Engineer: The target is a DUF1801 domain-containing protein from Micrococcales: MTLHLPPEIAERIETVTHAGRRADALTLIEMLREITGVEPTLWKGIIGFGEYHYRYASGHSGTAPAAGFAPRAGASVIYLPDGIDTYAAELAGLGPHKTGVGCLYIARLDRTNLSVLEDILARSFAAVTAGTFTQRARESSGTSGRPPLDPPAPPAR

The starting binder is a nanobody, numbered sequentially rather than by an antibody scheme: EVQLVESGGGLVQAGGSLRLSCAASGFTISYYFMGWYRQAPGKQRVVVASILNRDKIVYANSVKGRFTISRDNAKNTVYLQMNSLKPEDTAVYYCARMDKSGNHLEFSWGQGTQVTVSS

Where do they meet?

Analyst: Mainly on two helical stretches of the target, around E34 to T36 and E118 to A130, plus nearby loops. The binder's CDR2 loop faces target E34, A122 and R123, while CDR3 covers target V38, F125 and A130. All structures and outcomes here are predictions, with no measurements behind them.

Engineer: The first step is V to T at position 58. Is binding tighter or looser?

Analyst: Looser, by prediction. Binder V58 in CDR2 rests against target A122 and R123, and with threonine no reliable pose emerges. A hydroxyl replacing a methyl probably suits this nonpolar contact poorly.

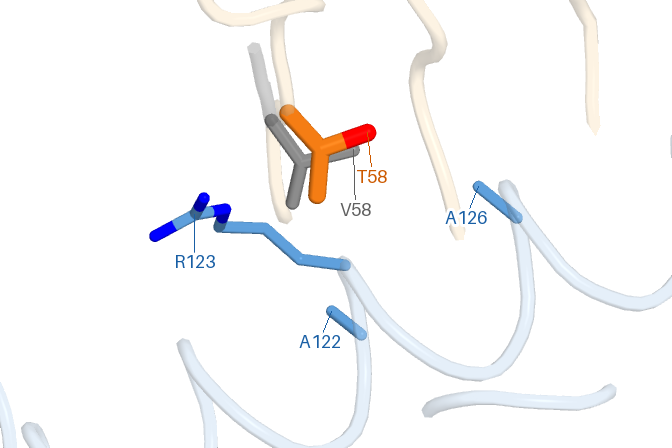
V to T at position 58 near target A122, R123 and A126, with the old side chain gray, the new orange and target residues blue. In every panel, a dashed line is a polar contact in that particular model; some don't hold up in repeat predictions, and the text doesn't count them.

Engineer: True or false: L to D at position 105 costs binding.

Analyst: True, predicted binding drops. Binder L105 in CDR3 lies against target G50 and F125, and the aspartate variant cannot be placed confidently. Burying a charge beside an aromatic ring is likely costly.

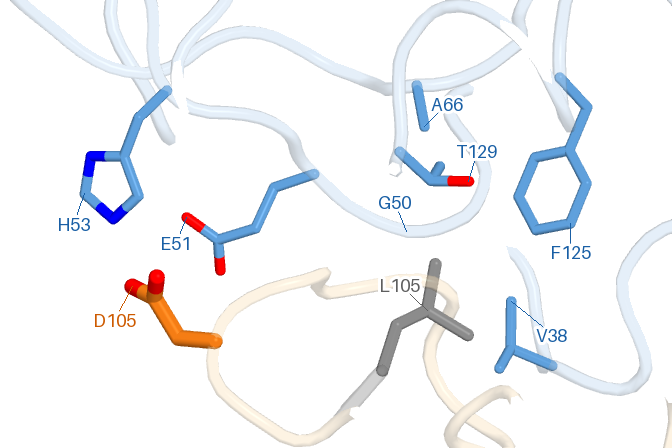
L to D at position 105, overlaid on the earlier pose, near target G50, E51 and F125.

Engineer: Does binding rise after V to W at position 58?

Analyst: No, it is predicted to fall, and the pose becomes uncertain. Tryptophan may be too bulky for valine's place against target A122 and R123.

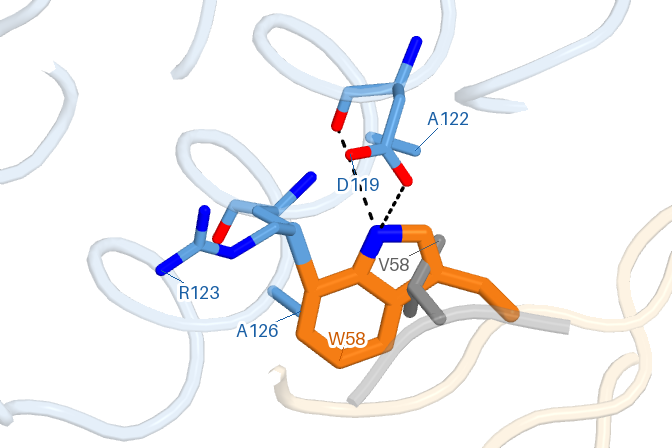
V to W at position 58, with target D119, A122, R123 and A126.

Engineer: Does G to L at position 102 leave less affinity?

Analyst: Yes, less is expected. Binder G102 in CDR3 only grazes target V38, so contacts hardly explain why the variant lacks a dependable pose. The loop may need glycine's backbone freedom.

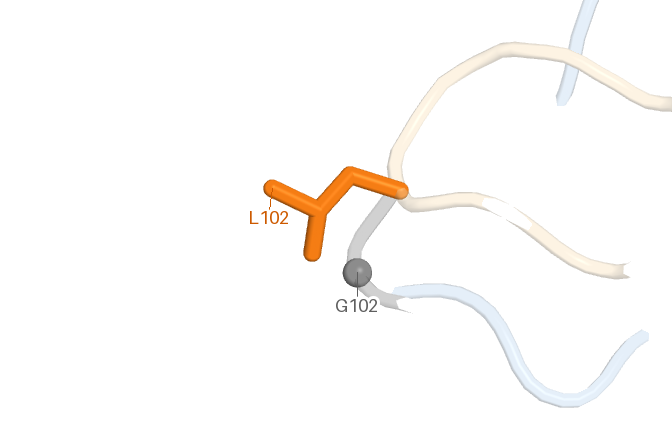
G to L at position 102, with no target residue close enough to draw.

Engineer: Tighter or looser with K to V at position 100?

Analyst: Looser in the model. Binder K100 lies along target loop residues G37 and V38, whereas valine yields no clear pose. A short, branched side chain may lack the reach.

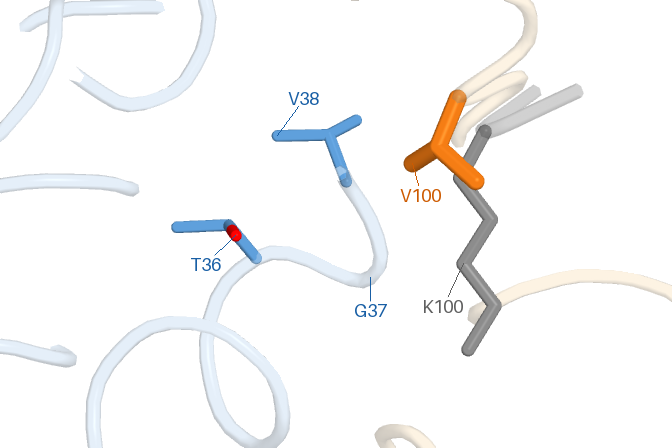
K to V at position 100, with target T36, G37 and V38.

Engineer: True or false: F to L at position 107 costs binding.

Analyst: False; predicted binding improves greatly, making this the current lead. Binder F107 in CDR3 touches target T129 and A130. Leucine keeps only A130, and binder W109 loses its contact with that alanine. Fewer contacts do not explain the gain, though leucine may let the loop settle more comfortably.

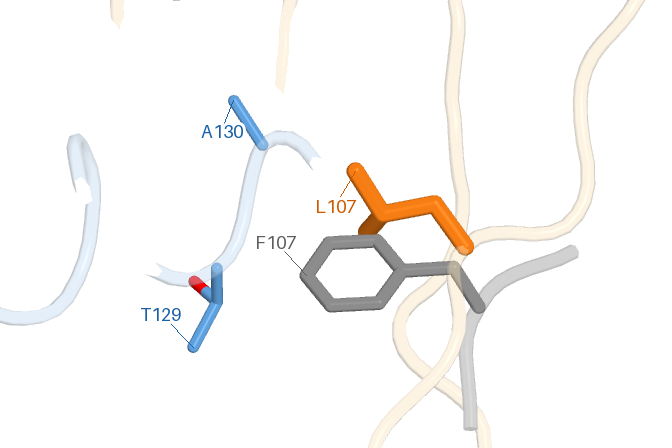
F to L at position 107, with target T129 and A130.

Engineer: Does binding rise after R to S at position 54?

Analyst: No, computed binding falls. Binder R54 forms a salt bridge with target E34, which the short, neutral serine scarcely reaches. Binder K56 gains a bridge to target E118, apparently without making up the loss.

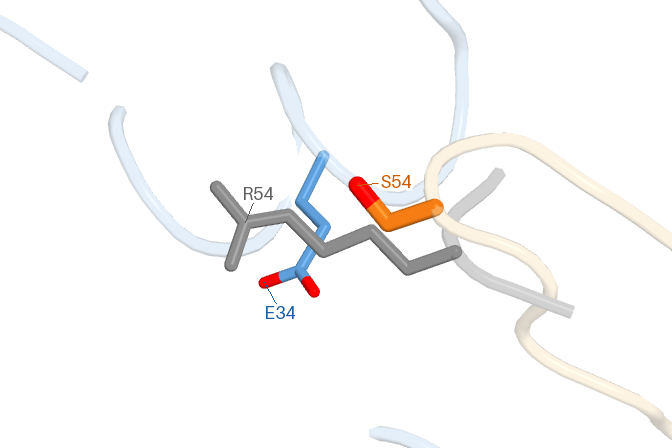
R to S at position 54, with target E34.

Engineer: Does L to I at position 107 leave less affinity than the current lead has?

Analyst: Yes, far less is predicted. Isoleucine touches target T129 as well as A130, and binder K100 and W109 gain contacts with target G37 and A130 respectively. However, binder N103 loses its backbone hydrogen bond to target E51. Branching nearer the backbone may shift CDR3, at a cost the extra packing cannot cover.

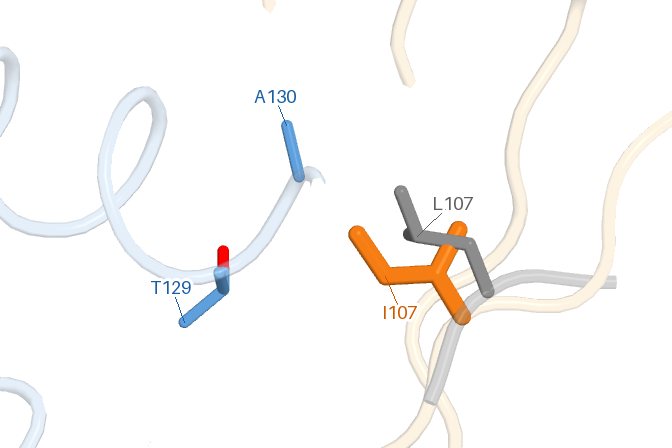
L to I at position 107, with target T129 and A130.

Engineer: Is the hold tighter or looser with N to D at position 103?

Analyst: Far looser, as modelled, with no trustworthy pose. Binder N103 bonds to target E51 backbone to backbone. Aspartate could do so in principle, but nearby target glutamates may repel its charge.

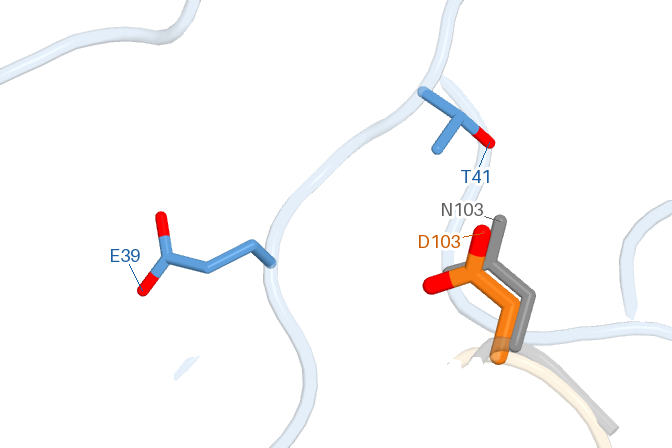
N to D at position 103, with target E39 and T41.

Engineer: True or false: N to Y at position 103 costs binding.

Analyst: True, the predicted loss is large, and the pose is again unresolved. Tyrosine is neutral, so charge cannot explain both mutations. Small, uncharged asparagine may best support the loop shape that meets target E51.

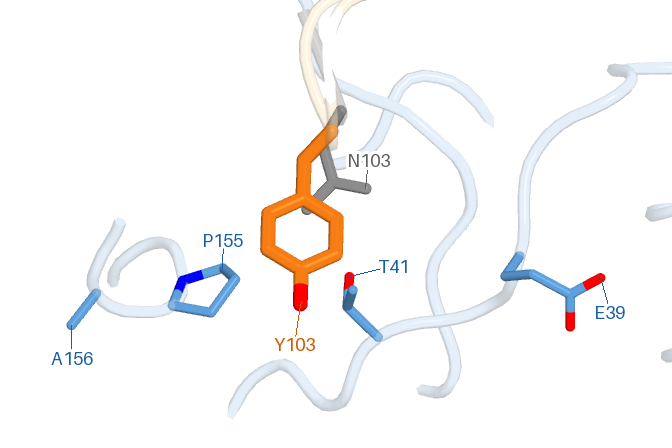
N to Y at position 103, with target E39, T41, P155 and A156.

Engineer: Does binding rise after L to S at position 52?

Analyst: No, it falls steeply in the prediction. Binder L52 in CDR2 sits against target A122, and serine leaves the placement uncertain, probably because it offers too little hydrophobic surface.

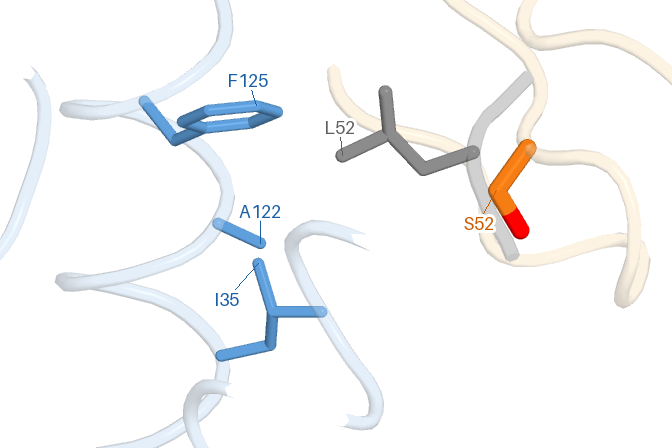
L to S at position 52, overlaid on the earlier pose, near target I35, A122 and F125.

Engineer: Does V to L at position 58 leave less affinity?

Analyst: Yes, much less is expected, and no convincing pose appears. Leucine is also hydrophobic, so the contact with target A122 and R123 seems to depend on valine's size and shape too.

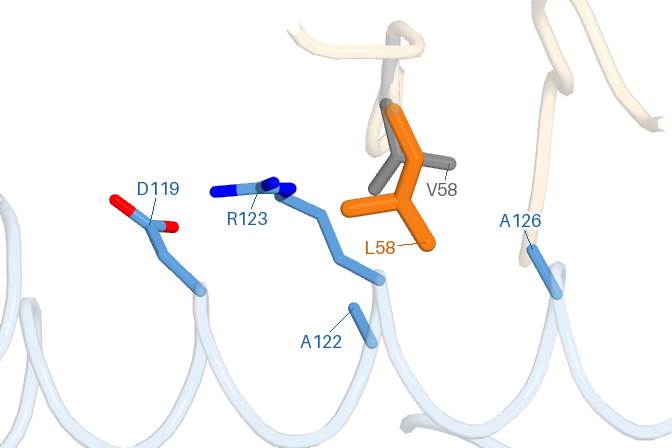
V to L at position 58, overlaid on the earlier pose, near target A122 and R123.

Engineer: Tighter or looser with N to H at position 53?

Analyst: Looser, by prediction. Binder N53 hydrogen-bonds to the backbone of target E34. Histidine still touches and bonds to that residue, but binder R54 stops packing against it. The ring may crowd its neighbour.

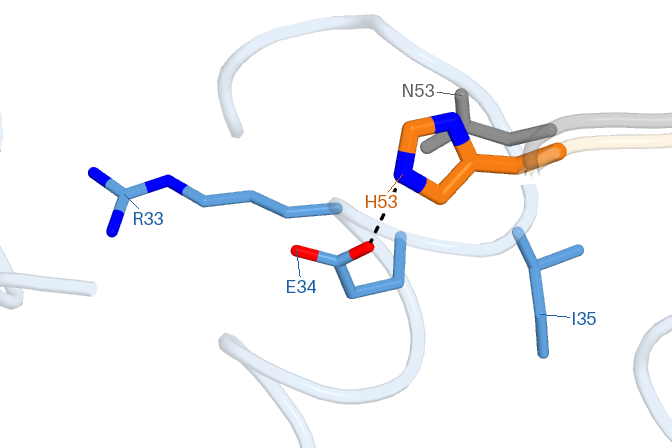
N to H at position 53, with target R33, E34 and I35.

Engineer: True or false: K to R at position 56 costs binding.

Analyst: False; it gains predicted binding and joins L107 in the current lead. Just before this step, binder K56 forms a salt bridge with target D119 and touches A122. Arginine bridges to target E118 instead, where its broad charged group may pair more favorably.

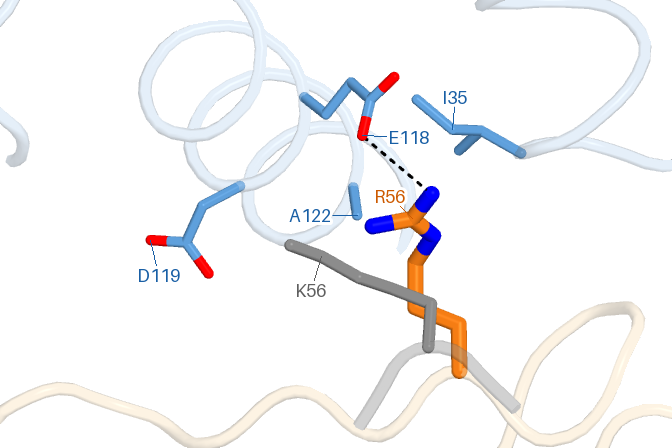
K to R at position 56, with target I35, E118, D119 and A122.

Engineer: Does binding rise after F to S at position 33?

Analyst: Yes, computed binding rises, and the mutation is carried forward. Binder F33 in CDR1 touches target T36 and F125. Serine makes no lasting contact, but binder N53 now reaches target G37. Removing the ring may help CDR2 settle against the target.

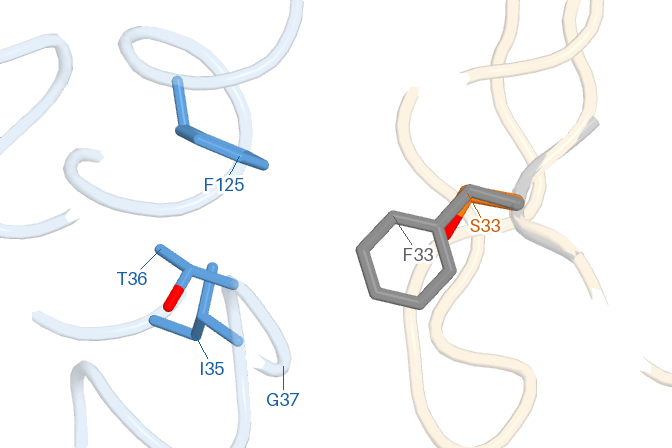
F to S at position 33, with target I35, T36, G37 and F125.

Engineer: Does L to F at position 52 leave less affinity?

Analyst: Yes, far less in the model. Binder L52 now meets target A122 and F125, while phenylalanine gives no reliable pose. Together with the serine result, this suggests a space for a medium-sized hydrophobic side chain.

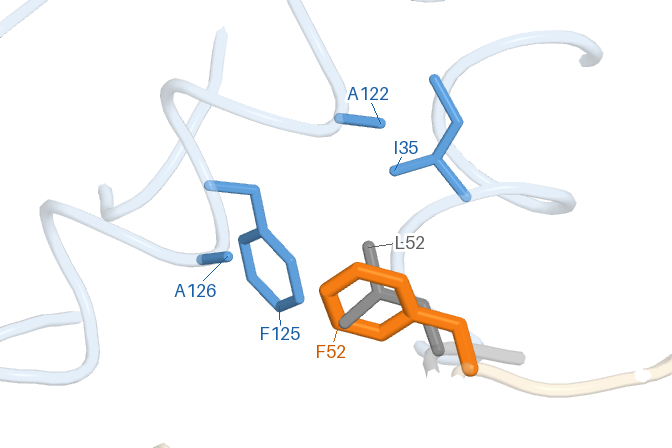
L to F at position 52, overlaid on the earlier pose, near target A122 and F125.

Engineer: Tighter or looser with V to I at position 58?

Analyst: Predicted to be far looser, with the pose in doubt. Even one extra carbon seems too much against target A122 and R123.

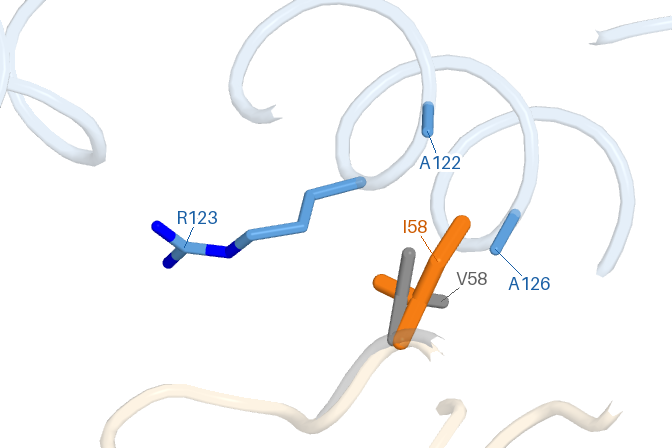
V to I at position 58, overlaid on the earlier pose, near target A122, R123 and A126.

Engineer: Which design is best overall?

Analyst: The one combining F to L at position 107, K to R at position 56 and F to S at position 33. It is predicted to bind far better than the start, with moderate confidence in its interface: EVQLVESGGGLVQAGGSLRLSCAASGFTISYYSMGWYRQAPGKQRVVVASILNRDRIVYANSVKGRFTISRDNAKNTVYLQMNSLKPEDTAVYYCARMDKSGNHLELSWGQGTQVTVSS

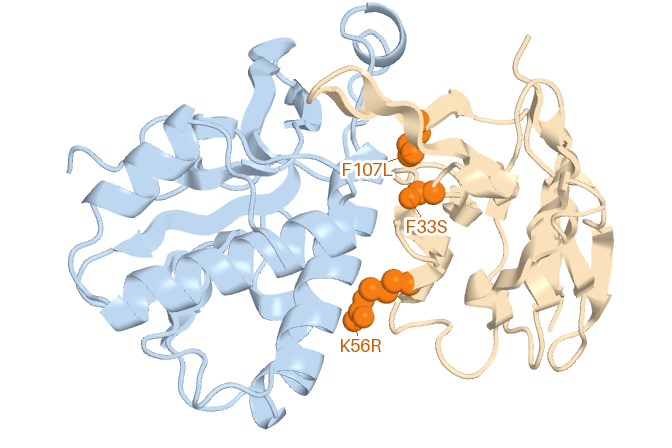
The final complex, target pale blue and binder pale orange, with the changed side chains as orange spheres.

Engineer: What does this target want from a binder?

Analyst: The predictions favor closely fitted hydrophobic side chains: binder L52 and V58 around target A122, L105 against target F125, and L107 on target A130. Binder Y37, V47 and M98 also pack on that helix, but are untested.

Among polar contacts, they favor arginines at binder positions 54 and 56 for target E34 and E118, asparagines at 53 and 103 for the backbone of target E34 and E51, and binder K100 along target T36 to V38. Small residues suit binder positions 33 and 102.

They disfavor polar replacements at binder positions 52, 58 and 105, added bulk at 52, 53, 58, 102 and 103, shortening at 54 and 100, aspartate at 103, and isoleucine or phenylalanine at 107. Fit appears to matter more than adding contacts.